# Substitutions in a minibinder against an HxlR family transcriptional regulator

The target is a bacterial transcriptional regulator of the HxlR family.

Target sequence: MSEPMTKQPANQAAAPAEDKRLKAQDKTYSSPMELTLEVVGGKWKSLLVYHLMEAPLRFSELRRQVPGITEKMLTQQLRELERDGIVSRTVFPEVPPRVEYVATEHGRTLKPVLEAMCHWGRHHWQQRTP

Starting minibinder sequence: SAKEEAEKGLMEYFDQFMKELKKLEKELAKAGKGKKAAVEEKIDKLYVQADKEYDKFEDTMEALDQ

Modelled complex:
Amino acid sequence: MSEPMTKQPANQAAAPAEDKRLKAQDKTYSSPMELTLEVVGGKWKSLLVYHLMEAPLRFSELRRQVPGITEKMLTQQLRELERDGIVSRTVFPEVPPRVEYVATEHGRTLKPVLEAMCHWGRHHWQQRTP
Amino acid sequence: SAKEEAEKGLMEYFDQFMKELKKLEKELAKAGKGKKAAVEEKIDKLYVQADKEYDKFEDTMEALDQ
């Protein structure tokens, strides 16, 4: 038995071209970007995940961090993030009881994406006010 | 005292909250696709109400400590 190959170059060239449309259940995606946007697309979800990566937050605390979001919209956004496995809820059995939201381990893998969005936003802002 | 009465009320609320949550979680586990969203909405409203009760209790206890 020969010694196995122990590594591949980390910066290997891009995979061969193939159909970039992704399929899930009954839906075909035009690119992996579309999948990302389903999870954190729109104004609210990426902002919510960004804040929840910094610390667990109660519903009211999170609402204050994202001015302009309504209670109904925040409720809906958090439900969708929980359904996608990005955010979870925890009830602490205290007196008074406390309910917190937190980014899951999977949700934390969005960190480089969200940081890139923040970096680009800062750079864009500087262009607007030279 | 007013503090003891507020704490008793919160404990009663918490018991009711946990019972309702467990009931709704069982309903969600058994729900078909067409009913999951309605049960999820009830659960979400329960959590939002709990957050409001948390703030209300904290405000009450702070006022009583003054």

All structures and outcomes below come from computational prediction, not from measurement.

## 1. Asp44Pro

Asp44, in the binder's second helix, lies against target Thr75 and Arg79 and forms salt bridges with Arg79 and Arg89. Asp44Pro is predicted to strongly disfavor complex formation, so the starting design remains the incumbent.

The variant cannot be placed reliably on the target. Proline removes the negative charge and probably also distorts the helix.

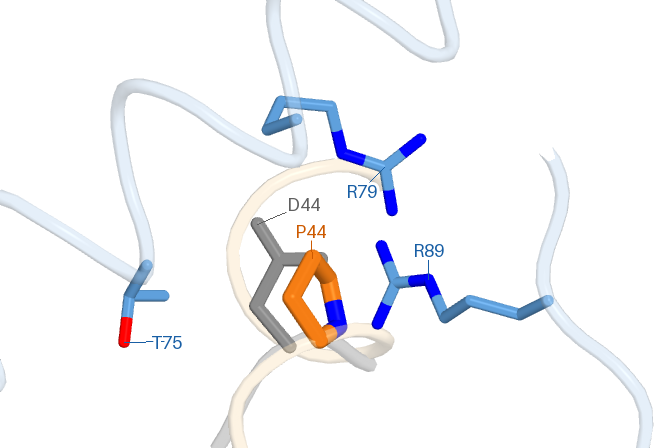
Asp44Pro laid onto the earlier design's pose, with the old side chain in gray, the new one in orange and target Thr75, Arg79 and Arg89 in blue. Throughout, dashed lines are the polar contacts of just the one model drawn; the discussion ignores those that don't recur across predictions.

## 2. Val48Ala

Binder Val48, one turn further along, rests against target Phe59 and Glu71. Val48Ala is classified by the prediction as affinity-reducing and is not retained.

Alanine only grazes Glu71 and no longer reaches Phe59, while several other contacts rearrange. The branched valine probably covers nonpolar surface that a methyl group leaves exposed.

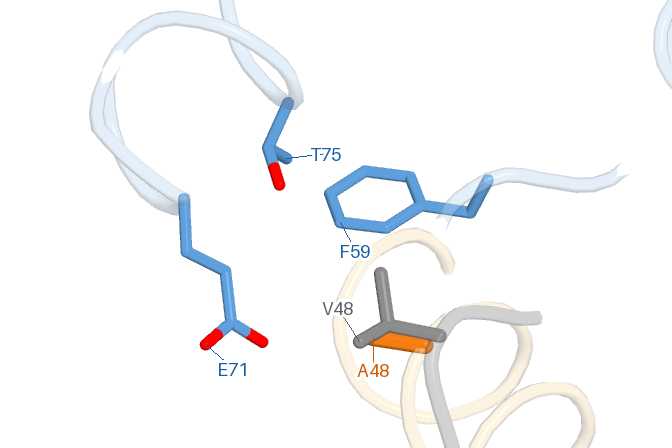
Val48Ala with target Phe59, Glu71 and Thr75.

## 3. Leu10His

Leu10, in the binder's first helix, touches Pro96 and Pro97 in a target loop. With the incumbent as the baseline, Leu10His raises predicted affinity and is carried forward.

Histidine keeps only the Pro96 contact and makes no new polar bond, so the contacts do not explain the gain.

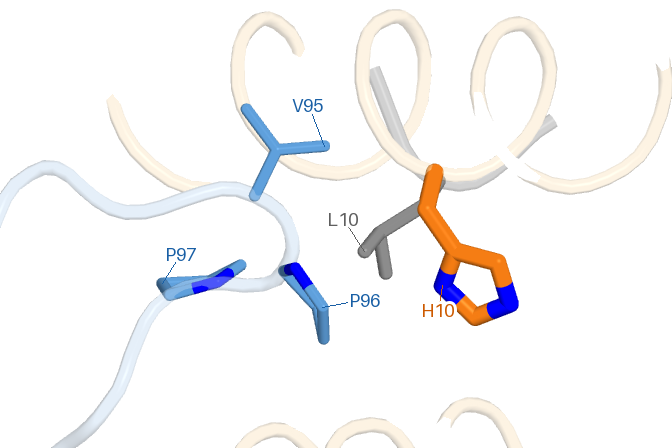
Leu10His with target Val95, Pro96 and Pro97.

## 4. Tyr54Gln

Tyr54, in the binder's second helix, sits against target Arg58, Pro96 and Arg98. With Tyr54Gln in place, modelled binding is much weaker than for the incumbent, which is kept.

No reliable bound arrangement emerges. The broad aromatic ring probably supports the proline and arginine side chains in a way that the narrower, more flexible glutamine cannot.

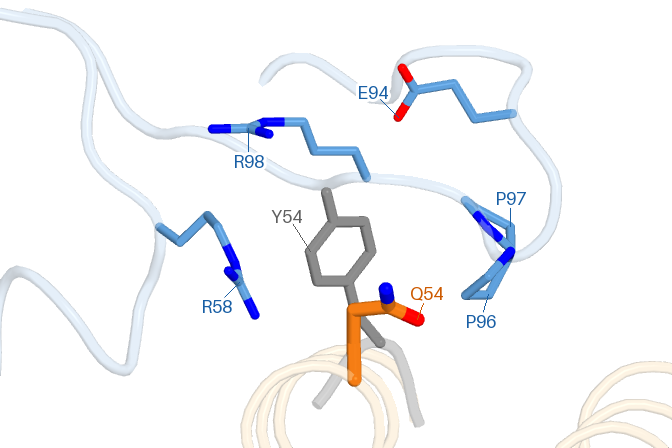
Tyr54Gln with target Arg58, Glu94, Pro96, Pro97 and Arg98.

## 5. Ala50Met

Ala50, in the binder's second helix, makes only marginal contact with target Pro97 and Val99. Ala50Met is predicted to favor complex formation, and this variant becomes the incumbent.

Methionine settles against Pro97, and binder Tyr54 gains contact with that proline and a hydrogen bond to target Arg98. Binder Phe14 trades target Pro93 for Pro96, while binder His10 and Tyr13 lose contact with the loop. The longer nonpolar side chain plausibly fills space beside Pro97 and helps seat the loop against the aromatic residues.

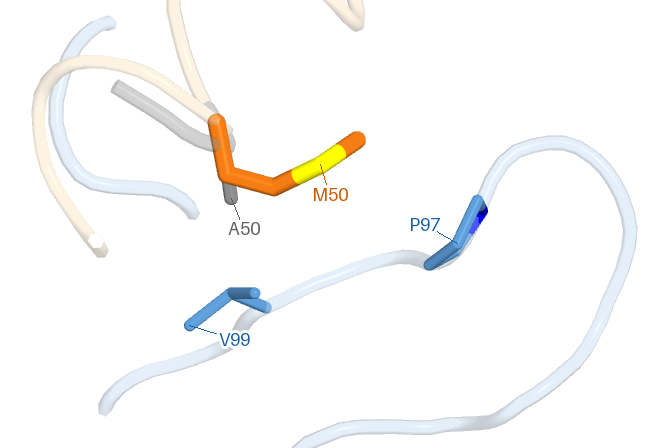
Ala50Met with target Pro97 and Val99.

## 6. Phe14Leu

Phe14, in the binder's first helix, now lies against target Pro96 and Pro97. The prediction classifies Phe14Leu as strongly affinity-reducing, and it is discarded.

Leucine reaches only Pro97. Losses elsewhere include the hydrogen bond from binder Tyr54 to target Arg98 and a salt bridge from binder Glu40 to target Arg79. Aromatic faces stack well on proline rings, which may be why hydrophobic character alone is insufficient here.

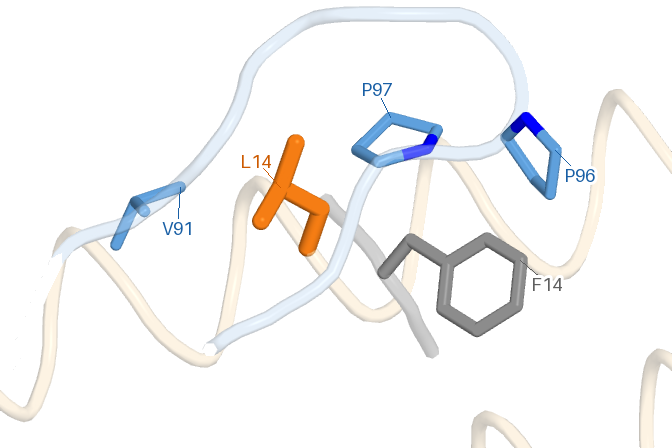
Phe14Leu with target Val91, Pro96 and Pro97.

## 7. Asp44Gly

Binder Asp44 still touches target Thr75 and pairs with Arg79 and Arg89. Relative to the incumbent, Asp44Gly greatly lowers computed affinity and is not retained.

Glycine makes only a glancing contact with Thr75 and has no side chain for the salt bridges. The similar result with proline suggests that the carboxylate matters, although both replacements are poor helix formers, so charge and backbone effects cannot be separated.

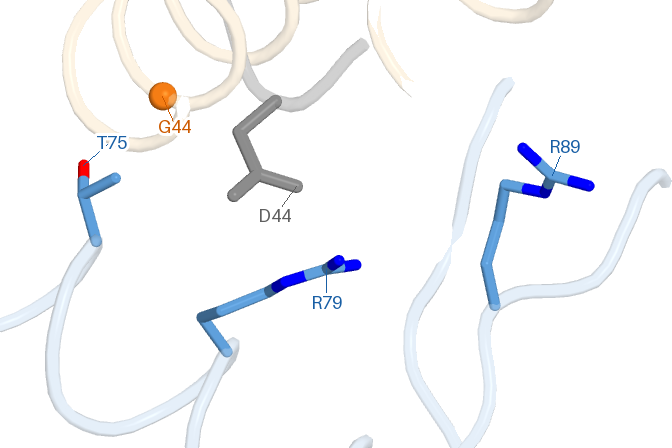
Asp44Gly with target Thr75, Arg79 and Arg89.

## 8. Phe14Gln

The ring of binder Phe14 spans target Pro96 and Pro97. With Phe14Gln in place, predicted binding is far weaker than for the incumbent, and phenylalanine stays.

Glutamine touches Pro97 and hydrogen-bonds to the backbone of target Glu94, but gives up Pro96. Binder Tyr54 also loses its Pro97 contact and its hydrogen bond to target Arg98. As with leucine, the loss of the ring is the likely cause, and the new polar bond does not appear to compensate.

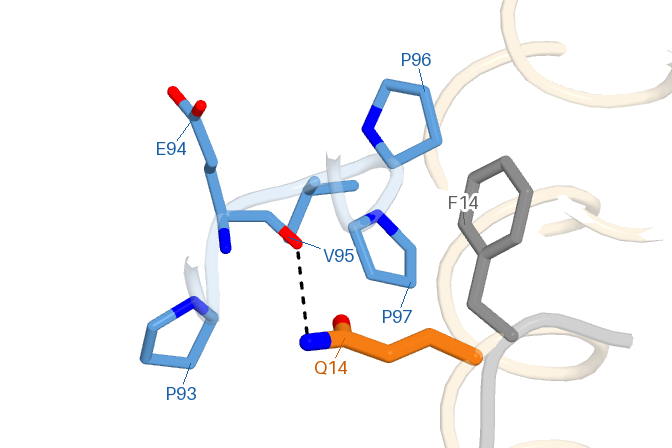
Phe14Gln with target Pro93, Glu94, Val95, Pro96 and Pro97.

## 9. Tyr54Gln in the Met50 background

Binder Tyr54 now contacts target Arg58, Pro96, Pro97 and Arg98, with a hydrogen bond to the last. Tyr54Gln is expected to strongly disfavor complex formation in this background too, and is set aside.

Glutamine merely brushes Arg58 and Pro96, and the binder shifts on the target. The tyrosine therefore seems to help fix the binder's position.

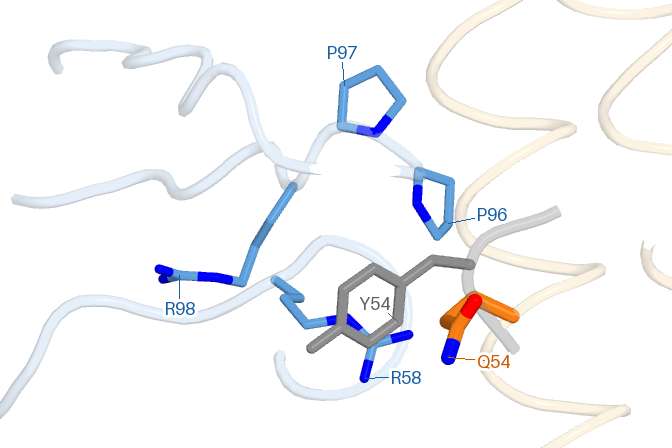
Tyr54Gln with target Arg58, Pro96, Pro97 and Arg98.

## 10. Asp51Glu

Asp51, in the binder's second helix, forms a salt bridge and a backbone hydrogen bond with target Arg58. It also touches target Phe59 and hydrogen-bonds to the side chain and backbone of Ser60. Asp51Glu is classified as affinity-reducing in the prediction, leaving the incumbent unchanged.

Glutamate preserves the salt bridge and the bond to the Ser60 side chain, but the backbone hydrogen bonds disappear, and binder Tyr54 disengages from target Arg98. The extra methylene probably misaligns a closely fitted polar network.

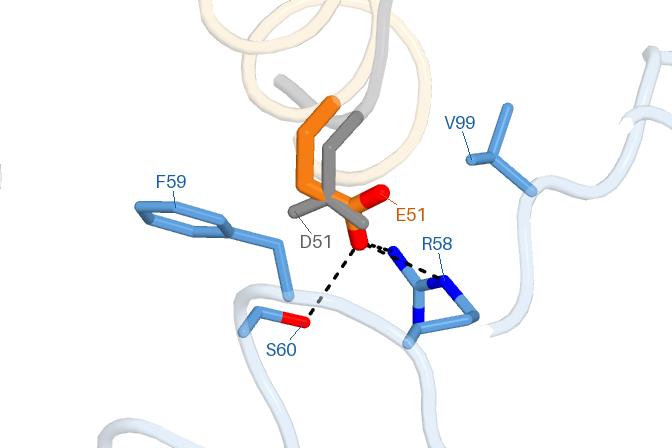
Asp51Glu with target Arg58, Phe59, Ser60 and Val99.

## 11. Ala6Pro

Ala6, early in the binder's first helix, has no persistent contact with the target. Ala6Pro keeps predicted affinity at about the incumbent's baseline and is not adopted.

Proline also stays clear of the target, although contacts appear elsewhere, such as binder Phe17 with target Pro97. Any distortion this near the end of the helix may be too peripheral to matter.

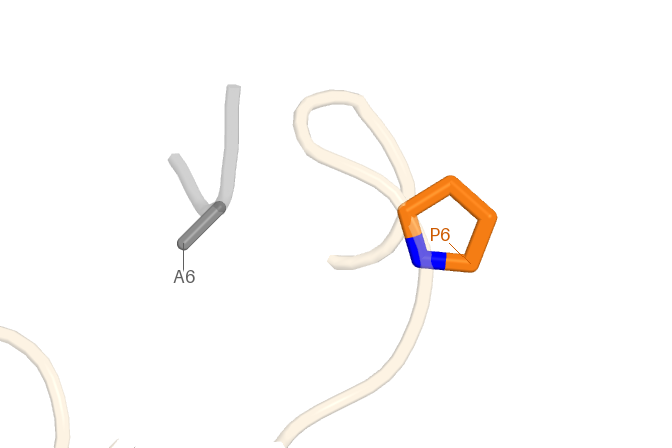
Ala6Pro, with the old binder laid onto the new pose and no target residue near enough to draw.

## 12. Glu40Asp

Glu40, in the binder's second helix, leans on target Arg79 and forms salt bridges with Arg79 and Arg83. With Glu40Asp in place, modelled binding is much weaker than for the incumbent, and the variant is dropped.

Aspartate still touches Arg79 but pairs with neither arginine. Its shorter side chain apparently cannot carry the charge far enough.

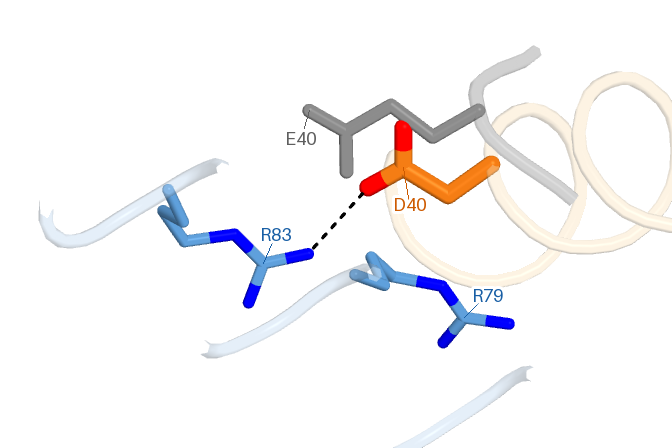
Glu40Asp with target Arg79 and Arg83.

## 13. Glu40Gln

Glu40Gln keeps the length of binder Glu40 but removes the charge that pairs with target Arg79 and Arg83. The substitution is predicted to disfavor complex formation and is not retained.

Glutamine stays against Arg79 without the salt bridges, and contacts rearrange around the target's proline-rich loop. The penalty is smaller than for aspartate, suggesting that length contributes as well as charge.

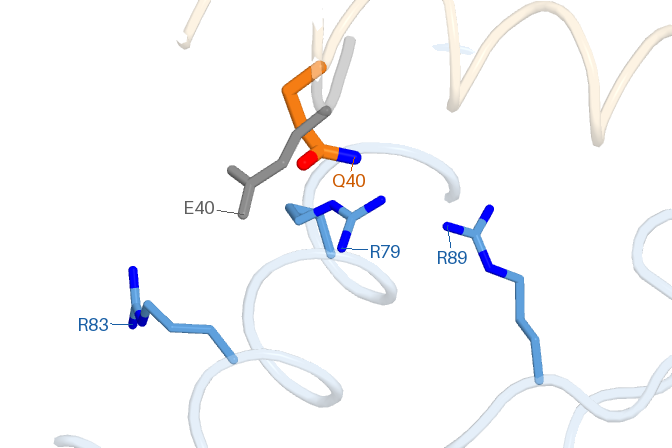
Glu40Gln with target Arg79, Arg83 and Arg89.

## 14. Glu7Ile

Glu7, in the binder's first helix, makes no lasting contact with the target. The prediction classifies Glu7Ile as affinity-enhancing, and the variant becomes the incumbent.

Isoleucine makes no lasting contact either, but binder Phe17 now meets target Pro97. That contact also appears with Ala6Pro without benefit, so the gain is presumably indirect and remains unexplained.

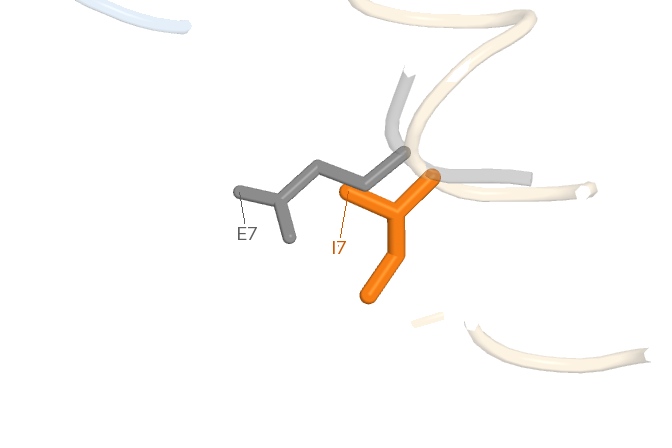
Glu7Ile, with no target residue near enough to draw.

## 15. Glu41Lys

Binder Glu41 adjoins Glu40 but does not consistently touch the target. With the incumbent as the baseline, Glu41Lys leaves computed affinity about the same and is not adopted.

Lysine likewise finds no partner on the target. The charge reversal is probably tolerated because this position lies outside the interface.

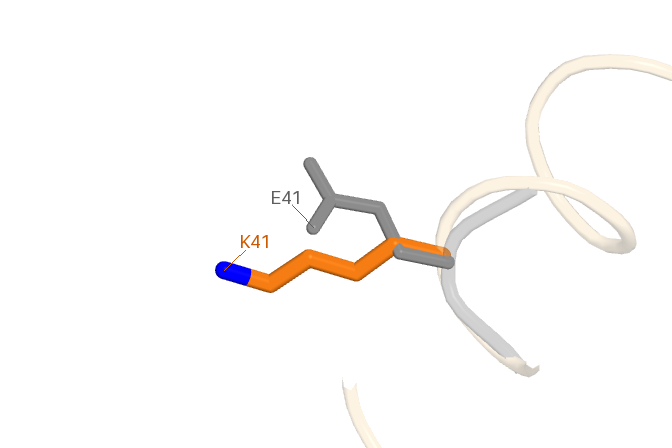
Glu41Lys, with no target residue near enough to draw.

## 16. Glu40Gln in the Ile7 background

Binder Glu40 now touches and forms a salt bridge with target Arg79 alone. With Glu40Gln in place, predicted binding is weaker than for the incumbent, so glutamate stays.

Glutamine again keeps the contact but loses the ionic pairing, and binder Phe17 parts from target Pro97. The charge seems useful even without a bridge to target Arg83.

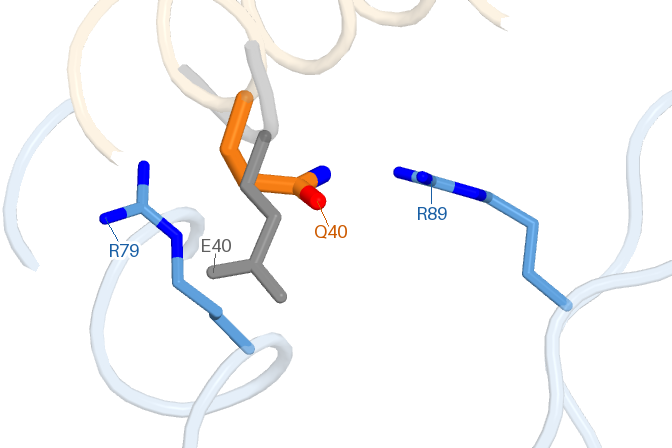
Glu40Gln with target Arg79 and Arg89.

## 17. Asp51Leu

Binder Asp51 nestles against target Arg58, Phe59 and Ser60, hydrogen-bonding to each and forming a salt bridge with Arg58. Asp51Leu is predicted to strongly disfavor complex formation and is discarded.

The prediction yields no dependable complex. Leucine resembles aspartate in branching but has no charge or hydrogen-bonding group on its side chain, so it probably leaves the target's polar groups unsatisfied. This fits the milder penalty for glutamate, which preserves part of the network.

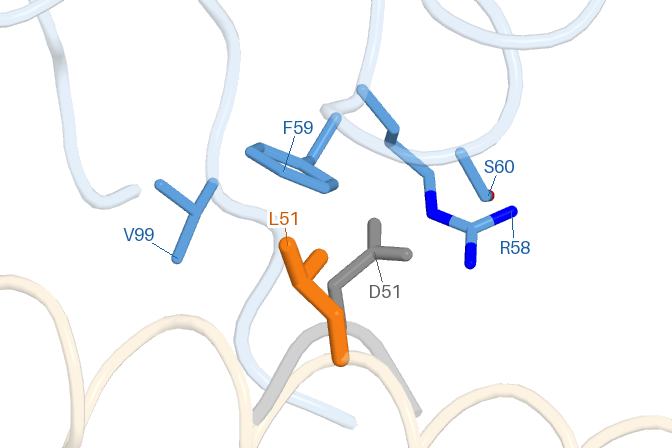
Asp51Leu laid onto the earlier design's pose, with target Arg58, Phe59, Ser60 and Val99.

## Final design and target preferences

The best design combines Glu7Ile, Leu10His and Ala50Met. Its interface is modelled with confidence, and its predicted binding is far stronger than that of the starting design.

Final sequence: SAKEEAIKGHMEYFDQFMKELKKLEKELAKAGKGKKAAVEEKIDKLYVQMDKEYDKFEDTMEALDQ

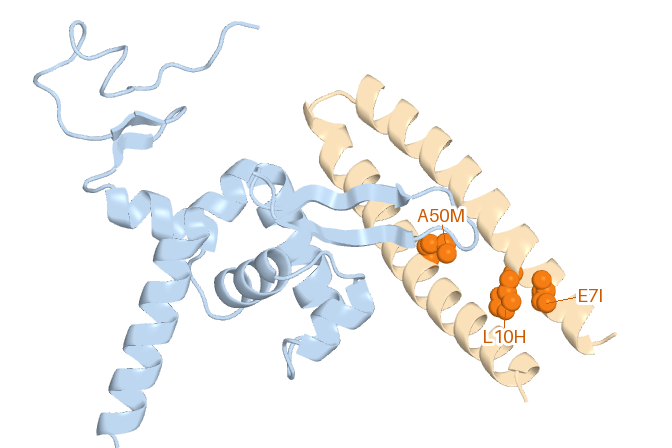
The final complex, with the target in pale blue, the binder in pale orange and the side chains that differ from the start as orange spheres.

The predictions favor acidic side chains of specific length opposite the target's arginines. Binder position 51 prefers aspartate for target Arg58, Phe59 and Ser60, whereas position 40 prefers the longer glutamate for target Arg79. Binder Asp44 pairs with target Arg79 and Arg89, although it is compared only with helix-disrupting residues.

Against the target loop bearing Pro96 and Pro97, the predictions favor the aromatic rings of binder Phe14 and Tyr54, supported by methionine at position 50. Valine is preferred to alanine at binder position 48, opposite target Phe59. Binder Ile7 and His10 are also favored, though neither touches the target steadily in the final model.

The changes predicted to be worth avoiding are neutralizing or resizing the acids at binder positions 40 and 51, placing proline or glycine at 44, shrinking the side chain at 48, and removing the aromatic ring at 14 or 54.